Nanobody replacements against a bacterial MscS domain protein

The target is a bacterial protein containing the C-terminal domain of the mechanosensitive ion channel MscS. The site spans several strands and the neighboring loops.

Target sequence, possibly a single domain: MSLLIPIGVSYDSDPDRVEKILVQEAQKAAGEIAGFLKEPPPFVRFIPGFGDSSLNFTLICQIAEYVDQYLVQHELRKRIFKRFKEEGIEIPFPIRTVYLKQAKEQI

Starting nanobody sequence: EVQLVESGGGLVQAGGSLRLSCAASGSISSVLAMGWYRQAPGKQRVVVASIFGDGYKYYSNSVKGRFTISRDNAKNTVYLQMNSLKPEDTAVYYCWLYLETGREYWGQGTQVTVSS

Backbone model:
């Protein structure tokens, strides 16, 4: 059963490096998280791609059962967040937060 | 081998609504995602909304709560309901289809103009 995990990053990010990191973390997690299947191996697509304020990727994973999605998403998002922090990859803020930053800089 | 035909664009006043439709025809295999992108003058084409094969829906932050994407699988048709339109929504809107094979297709685009 396929599980699709959407991931957004800042426009400052390198899409090739983001893809590599996501694949690495997903492949590692597939050996460690219950219900996360190693085969077929997880992969990443740069879709839906360019957004208003983010580059948007989809991570495609295989899970044993429908209910496994909750554990796999939970654990995998934590691992991805930690790895992005280590690699200096920024997850963009909501539009309201961006406006507040721009207003402060203008003053 | 796949053709996308958009309809439903036009001119509308701010606060108004439009519904875009996109019918896919041809040799359509397993669809991974369909969606809508827009390109304003002098800007790059960006995703507005997408709907995935598992039913997951993505919305850009600028349209969340105002736009709704939906799909009729029997007709291979994707819709974009656009409510509370703003002048900033003025753009050419493109239909997009992405197959599980990695093939993607684009419509010719439909103009949406929102007057203040």
């Amino acid at each position: 059963m396929s599980l699709l995990i959407p991931i957004g990053v800042s426009y400052d990010s390198d899409p090739d490096r983001v893809e590599k990191i996501l694949v690495q973390e997903a492949q590692k997690a597939a050996g460690e998280i219950a219900g996360f299947l190693k085969e077929p191996p997880p992969f990443v697509r740069f879709i839906p791609g360019f957004g208003d304020s983010s580059l948007n990727f989809t991570l495609i994973c295989q899970i044993a059962e429908y209910v496994d999605q909750y554990l796999v998403q939970h654990e995998l998002r934590k691992r991805i967040f930690k790895r992005f922090k280590e690699e200096g990859i920024e997850i963009p803020f909501p539009i309201r937060t961006v406006y507040l930053k721009q207003a402060k800089e203008q003053i | 081998e796949v053709q996308l035909v958009e309809s439903g664009g036009g001119l509308v006043q701010a606060g108004g609504s439009l519904r875009l439709s996109c019918a896919a025809s041809g040799s359509i295999s397993s669809v991974l995602a369909m969606g809508w992108y827009r390109q304003a003058p002098g800007k790059q084409r960006v995703v507005v909304a997408s709907i995935f094969g598992d039913g997951y829906k993505y919305y850009s932050n600028s349209v969340k709560g105002r736009f709704t994407i939906s799909r009729d699988n029997a007709k291979n048709t994707v819709y974009l309901q656009m409510n509370s339109l703003k002048p900033e929504d003025t753009a050419v809107y493109y239909c997009w289809l992405y197959l599980e094979t990695g093939r993607e297709y684009w419509g010719q685009g439909t103009q949406v103009t929102v007057s203040s």

Numbering is sequential along each chain rather than by an antibody scheme. Initially, the binder's framework lies along the target loop from Pro48 to Asp52, while its three binding loops, CDR1 to CDR3, gather around target Ile47.

All structures and outcomes come from comparing computer predictions of the interface, not from measurement. Each trial is judged against the best design so far, called the reference.

Problem 1. What follows from changing binder Tyr58 to Asn in CDR2?

Solution. The replacement is computed to be strongly unfavorable. Tyr58 rests against target Pro48 and Asn56 and hydrogen-bonds to the latter, whereas the variant cannot be placed reliably. Asparagine can also form hydrogen bonds, so the loss may be one of reach and nonpolar surface.

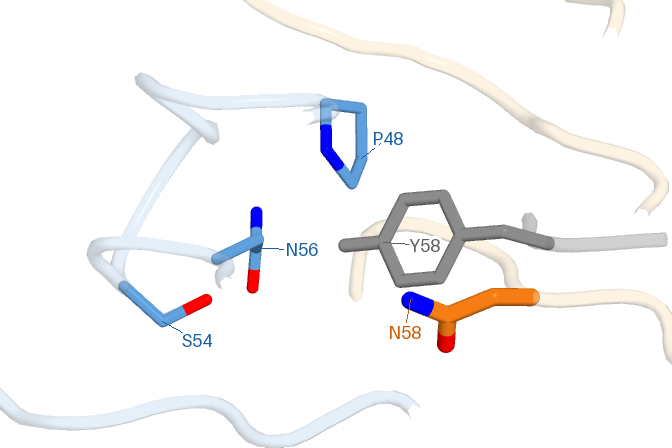
Binder Tyr58 to Asn, with the old side chain gray, the new one orange, and target Pro48, Ser54 and Asn56 blue. Dashes in these pictures mark polar contacts in a single prediction; the discussion ignores those that don't recur across predictions.

Problem 2. How does the binder fare with Ser30 to Gly in CDR1, Tyr58 to Glu in CDR2 and Tyr98 to Leu in CDR3?

Solution. The calculation heavily disfavors the set and finds no dependable arrangement. Ser30 has no lasting contact, but Tyr98 lies against target Arg45 and Ile47. Losing that ring along with Tyr58 is a plausible cause, though the effects cannot be separated.

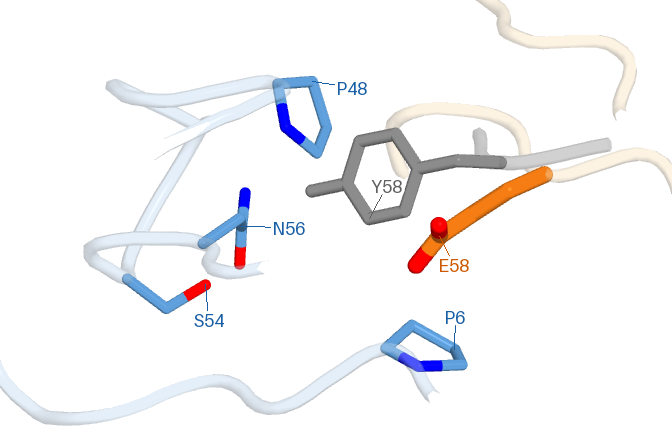
Binder Tyr58 to Glu near target Pro6, Pro48 and Asn56.

Problem 3. What does binder Tyr98 to Leu do alone?

Solution. It too is strongly disfavored, leaving the modelled complex uncertain. Leucine is hydrophobic but shorter and branched, and probably cannot cover target Arg45 and Ile47 as a flat ring does.

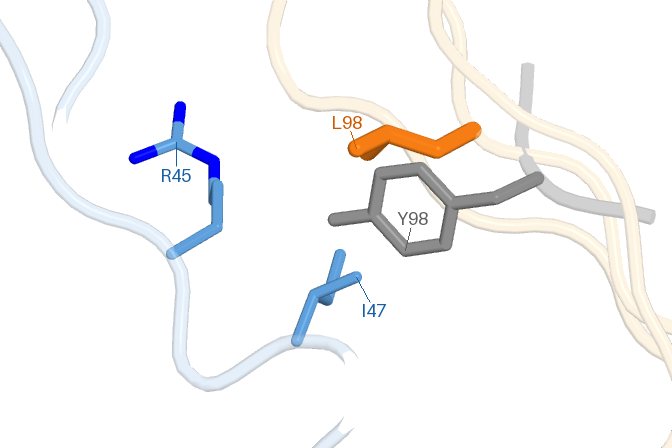
Binder Tyr98 to Leu beside target Arg45 and Ile47.

Problem 4. What is the effect of binder Asp54 to Ser in CDR2?

Solution. This is computed to be favorable, and Ser54 enters the reference. Aspartate only grazes target Leu4, while serine settles against target Lys101. A small neutral side chain may fit more easily here; simple charge attraction is no explanation, since lysine should welcome aspartate.

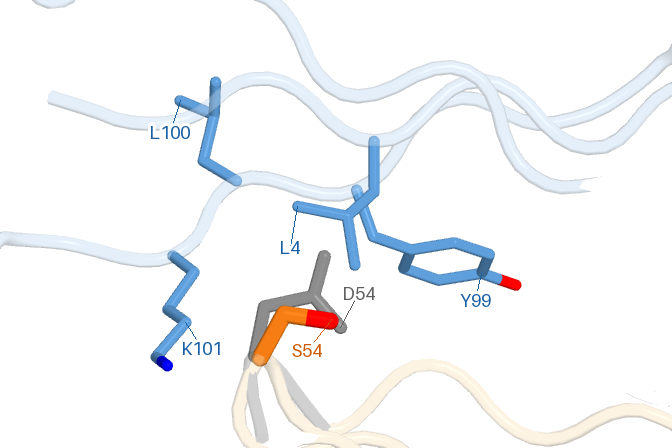
Binder Asp54 to Ser with target Leu4, Tyr99, Leu100 and Lys101.

Problem 5. What if the binder's CDR2 takes Phe52 to Tyr, Gly53 to Arg and Ser54 to Asp?

Solution. The combination is computed to be very unfavorable, with no trustworthy placement. In the reference, Phe52 contacts target Leu4, Ile47 and Thr58, and Gly53 has no steady partner. Asp54 undoes the previous gain and a long arginine may crowd the loop, but no single cause is established.

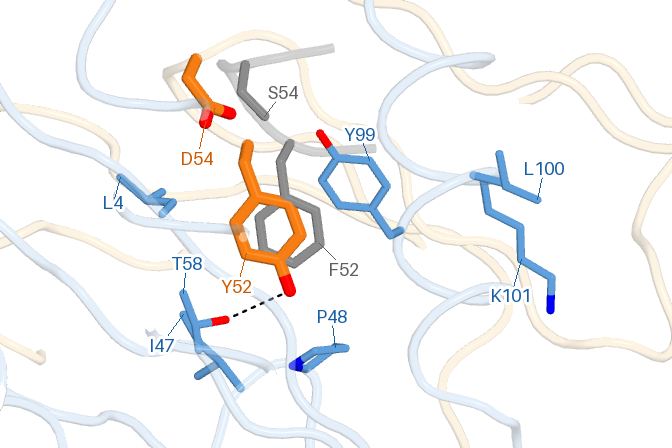
Binder Phe52 to Tyr and Ser54 to Asp among target Leu4, Ile47, Thr58 and Lys101.

Problem 6. How is binder Tyr56 to Lys, also in CDR2, received?

Solution. It is sharply disfavored by the calculation. Tyr56 leans on target Pro6 and Tyr99, and the lysine variant has no settled position. A flexible, charged side chain presumably suits these rings poorly.

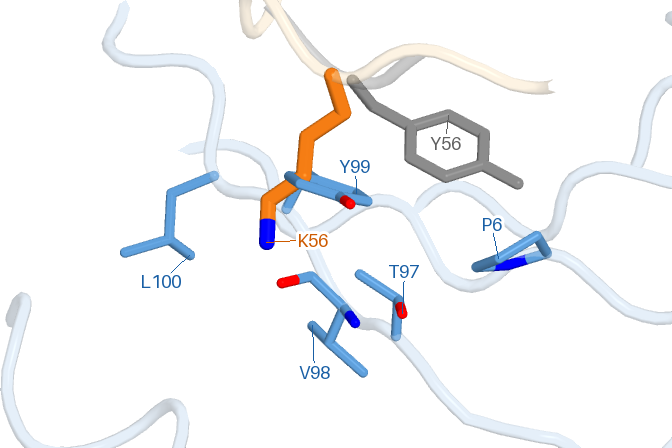
Binder Tyr56 to Lys near target Pro6 and Tyr99.

Problem 7. What comes of one replacement in each binder CDR: Leu32 to Trp, Ser54 to Leu and Gly102 to Asp?

Solution. The calculation favors the trio, which is carried into the reference. Leu32 touches target Ile47, whereas the larger Trp32 spreads across target Ser2, Leu4, Phe43 and Ile60 on the strands. Position 54 leaves target Lys101 for the helical Tyr66 and Gln69. Asp102 forms a salt bridge with target Arg45, where glycine had no stable contact.

The binder also shifts. Its Phe52 trades target Ile47 for Pro6, its Asn61 hydrogen-bonds to target Ser53, and its Glu104 meets target Ile47. Binder Tyr58 loses its packing with target Pro48 and its hydrogen bond to Asn56. Broader hydrophobic coverage and charge pairing may both help, but the credit belongs to the group.

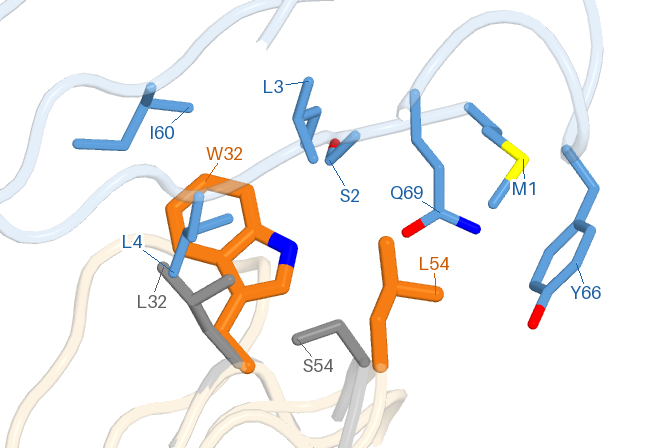
Binder Leu32 to Trp and Ser54 to Leu with target Ser2, Leu4, Ile60, Tyr66 and Gln69.

Problem 8. What does binder Ala33 to Ile in CDR1 do?

Solution. The computed effect is about neutral, so the reference keeps alanine. Unlike alanine, isoleucine reaches target Leu4, and binder Trp96 picks up target Pro48. Added contact need not improve a design.

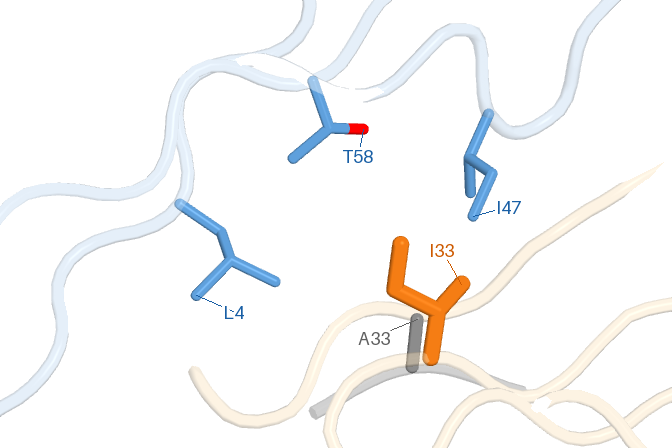
Binder Ala33 to Ile near target Leu4, Ile47 and Thr58.

Problem 9. How do binder Leu54 to Tyr, Tyr58 to Thr and Tyr98 to Ser fare together?

Solution. They are strongly disfavored, and no credible complex emerges. In the reference, Leu54 meets target Tyr66 and Gln69, Tyr58 merely skims target Ser54 and Asn56, and Tyr98 covers target Leu4 and Ile47. Trial 3 makes the small, polar Ser98 a suspect, without clearing the others.

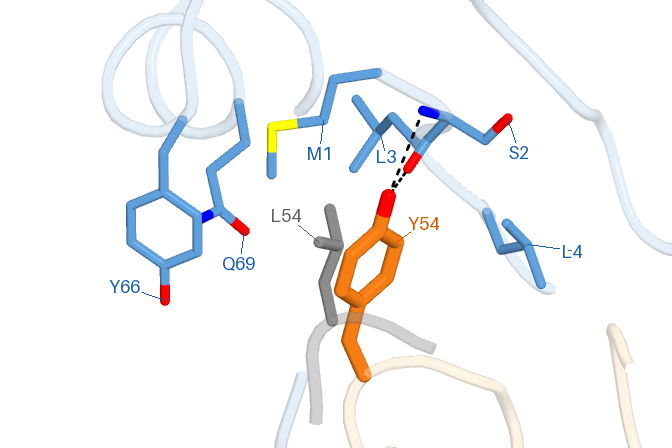
Binder Leu54 to Tyr near target Met1, Tyr66 and Gln69.

Problem 10. What happens with binder Phe52 to Tyr, Tyr56 to Thr and Tyr58 to Ile, all in CDR2?

Solution. The set is computed to be favorable and becomes the reference. Tyr52 keeps the ring against target Leu4 and Pro6 and adds a hydrogen bond to target Thr58. The shorter Thr56 largely withdraws from target Pro6, while Ile58, replacing a loosely engaged tyrosine, packs against that proline. Binder Trp96 also gains target Pro48. Position 58 seems to take over the nonpolar role of position 56, although no replacement is isolated.

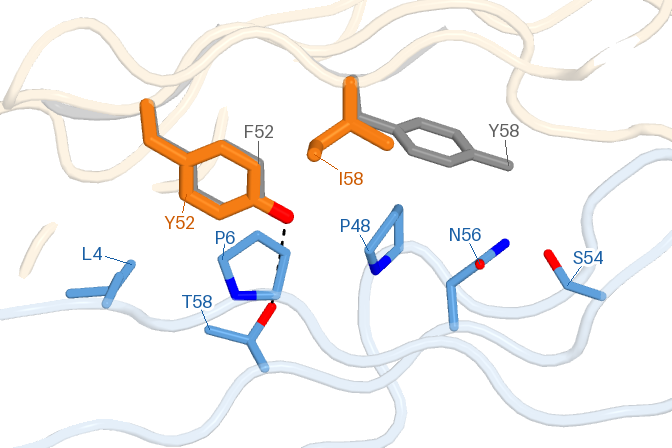
Binder Phe52 to Tyr and Tyr58 to Ile with target Leu4, Pro6 and Thr58.

Problem 11. What results from binder Leu54 to Asp?

Solution. The calculation is essentially indifferent, and Leu54 stays. Leucine contacts target Met1, Tyr66 and Gln69; aspartate just brushes target Gln69 and Gln73, and binder Tyr98 loses target Leu4. The packing against the helix apparently contributes little.

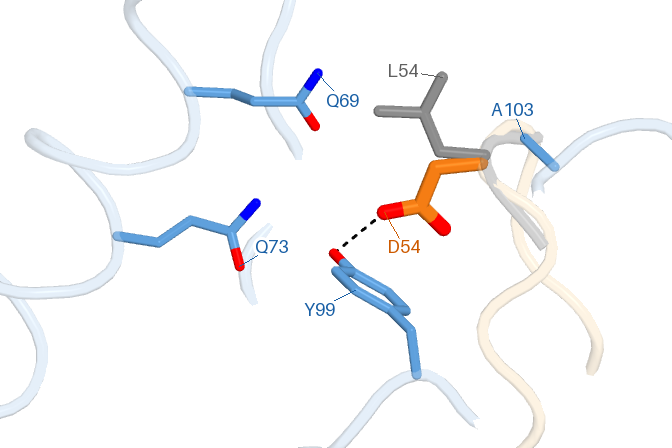
Binder Leu54 to Asp beside target Gln69 and Gln73.

Problem 12. What if the binder takes Ile58 to Tyr, plus Trp96 to Val and Asp102 to Tyr in CDR3?

Solution. This is computed to be highly unfavorable, with the binder's position unresolved. In the reference, Ile58 meets target Pro6, Trp96 covers target Ile47 and Pro48, and Asp102 pairs with target Arg45. Valine lacks tryptophan's breadth and tyrosine lacks aspartate's charge, so either could contribute.

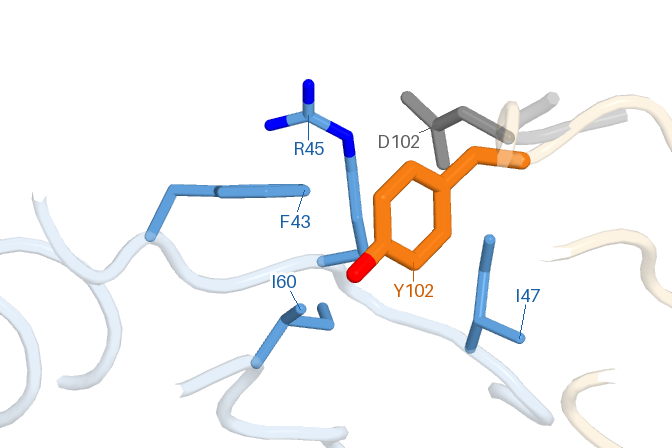
Binder Asp102 to Tyr near target Phe43, Arg45 and Ile47.

Problem 13. How does the binder respond to Tyr52 to Leu, Thr56 to Ile and Tyr98 to Ala?

Solution. The calculation strongly disfavors them and yields no reliable complex. Thr56 hardly reaches target Pro6, so the likelier losses are the rings: Tyr52 on target Leu4 and Pro6, with its bond to Thr58, and Tyr98 on target Leu4 and Ile47.

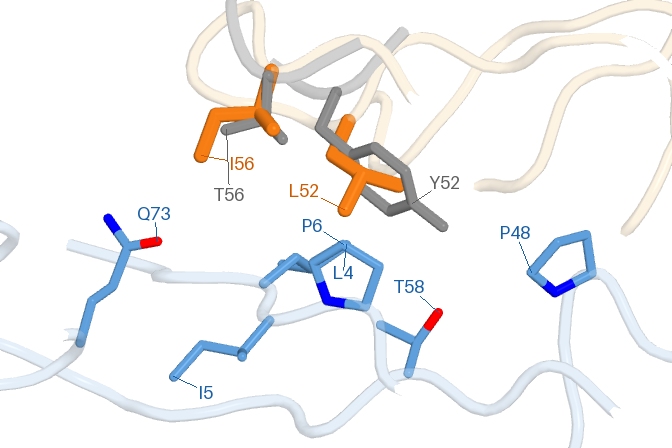
Binder Tyr52 to Leu and Thr56 to Ile near target Leu4, Pro6 and Thr58.

Problem 14. What do binder Leu54 to Ile, Ile58 to Val and Tyr98 to Phe do together?

Solution. They are computed to be unfavorable, though less severely. Ile54 keeps target Gln69 but loses Met1 and Tyr66. Val58 still meets target Pro6, and Phe98 still covers target Leu4 and Ile47. Thinner packing or the missing hydroxyl might matter, but the contacts do not settle it.

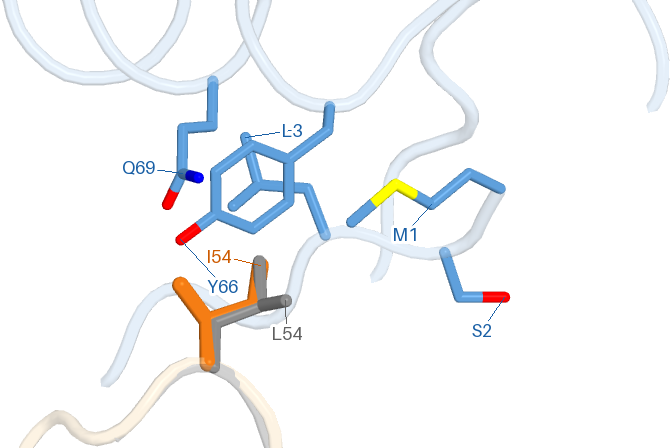
Binder Leu54 to Ile with target Met1, Tyr66 and Gln69.

Problem 15. What does binder Tyr98 to Leu do in the present reference?

Solution. Once more it is heavily disfavored. Leucine holds target Ile47 but not Leu4, and binder Trp96 loses target Pro48, although binder Leu54 gains target Leu3. The same result in two backgrounds suggests that hydrophobicity alone cannot replace this tyrosine.

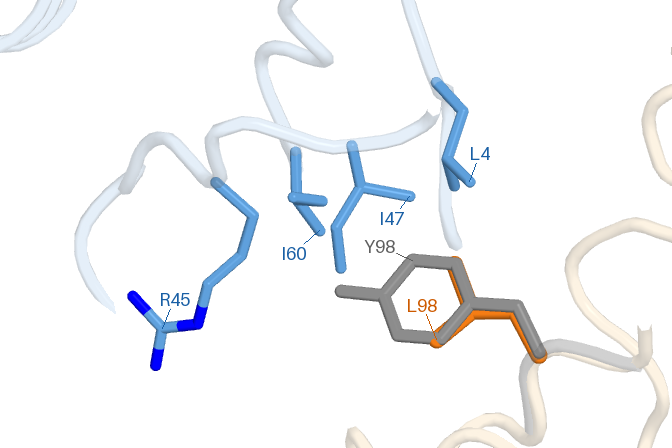
Binder Tyr98 to Leu among target Leu4, Arg45, Ile47 and Ile60.

Problem 16. What follows from binder Leu99 to Phe in CDR3?

Solution. The computed effect is very unfavorable. Neither side chain has a steady target contact, so local contacts offer no explanation. Elsewhere, binder Leu54 loses target Gln69 and binder Tyr98 loses target Leu4. Target Arg96 comes against binder Ile58 and near the likewise positive binder Lys64. The harm may be indirect, perhaps through altered loop shape.

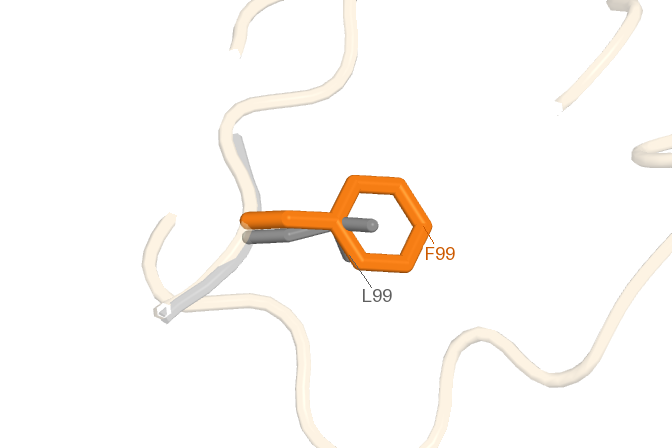
Binder Leu99 to Phe, with no target residue near enough to draw.

Problem 17. How do binder Tyr52 to Phe, Leu54 to Asp and Asp102 to Gly fare?

Solution. The calculation disfavors them by a wide margin and cannot place the binder with confidence. Gone are the hydroxyl that bonds to target Thr58, the leucine on the target helix and the charge facing target Arg45. Since Asp54 alone is neutral, the lost salt bridge or hydrogen bond is the more probable cause.

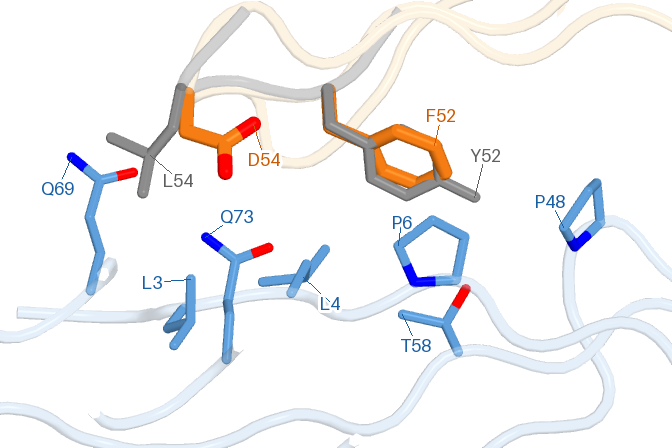
Binder Tyr52 to Phe and Leu54 to Asp near target Leu4, Pro6, Thr58 and Gln69.

Problem 18. What comes of binder Ala33 to Ile and Met34 to Val in CDR1, with Gly53 to Ser in CDR2?

Solution. The calculation favors all three together, and they join the reference. None of the old residues steadily touches the target. Ile33 now rests on target Leu4, Ser53 grazes it, and Val34 stays out of contact. Binder Tyr98 gives up that leucine, and binder Asp102 loses packing with target Arg45 while keeping the salt bridge. Ile33 alone was neutral in an earlier reference, so the gain may involve loop support from its neighbors.

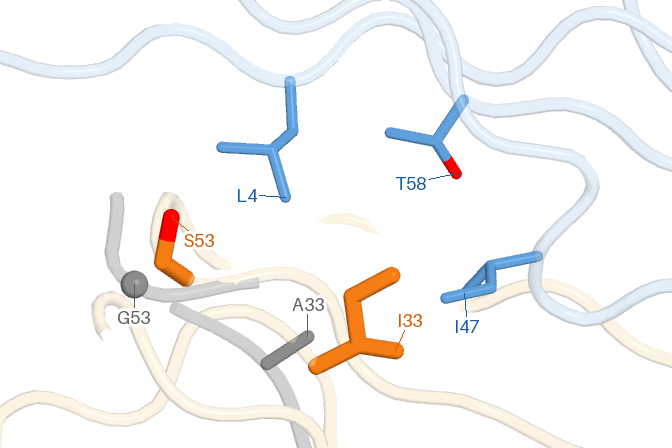
Binder Ala33 to Ile and Gly53 to Ser with target Leu4, Ile47 and Thr58.

Problem 19. What is the effect of binder Tyr52 to Lys?

Solution. It is computed to be strongly unfavorable, leaving no convincing arrangement. Tyr52 covers target Leu4 and Pro6, and lysine probably fits badly because it brings charge to a nonpolar patch while removing the ring.

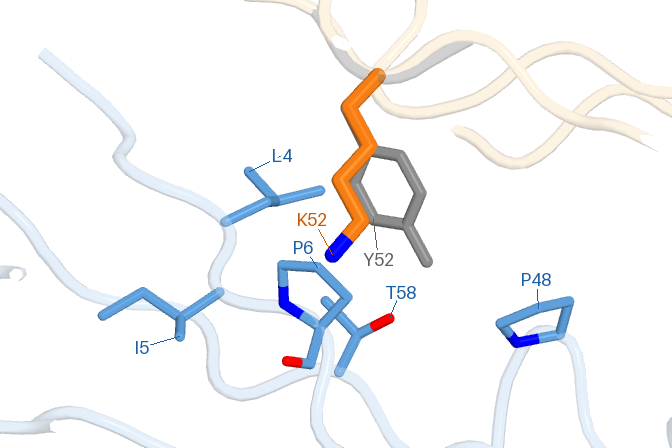
Binder Tyr52 to Lys near target Leu4, Pro6 and Thr58.

The best design overall comes from trial 18. It is strongly favored over the start, and its interface is predicted with confidence. It carries Trp32, Ile33, Val34, Tyr52, Ser53, Leu54, Thr56, Ile58 and Asp102.

Final sequence: EVQLVESGGGLVQAGGSLRLSCAASGSISSVWIVGWYRQAPGKQRVVVASIYSLGTKIYSNSVKGRFTISRDNAKNTVYLQMNSLKPEDTAVYYCWLYLETDREYWGQGTQVTVSS

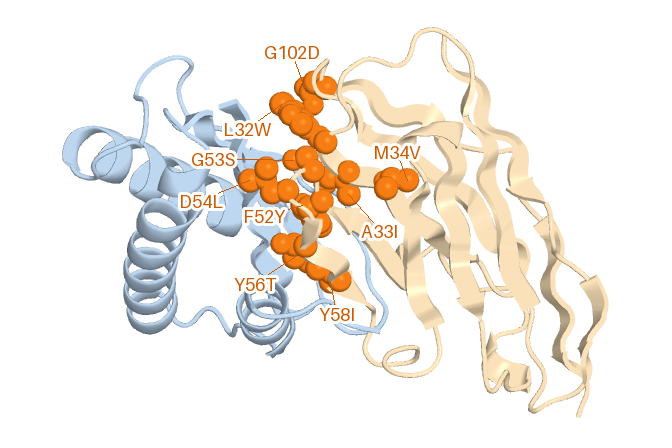
The whole final complex, with the target pale blue, the binder pale orange and side chains that differ from the start as orange spheres.

The predictions favor a binder that covers the target's nonpolar strand surface and adjacent loop with large rings: Trp32 on target Leu4, Phe43 and Ile60, Tyr52 on target Leu4 and Pro6, and Trp96 and Tyr98 around target Ile47. The evidence is most direct for Tyr98. Branched hydrophobic residues at binder positions 33 and 58 and an acidic residue at 102, facing target Arg45, belong to favored combinations, while position 54 is more tolerant. Binder framework residues Tyr37, Val47 and Ser62 hydrogen-bond to target Pro48, Phe50 and Asp52 respectively, though no trial tests them.

The predictions argue against lysine at binder position 52 or 56, asparagine at 58, a smaller nonaromatic side chain at 98, and phenylalanine at 99, even though that position has no steady contact with the target.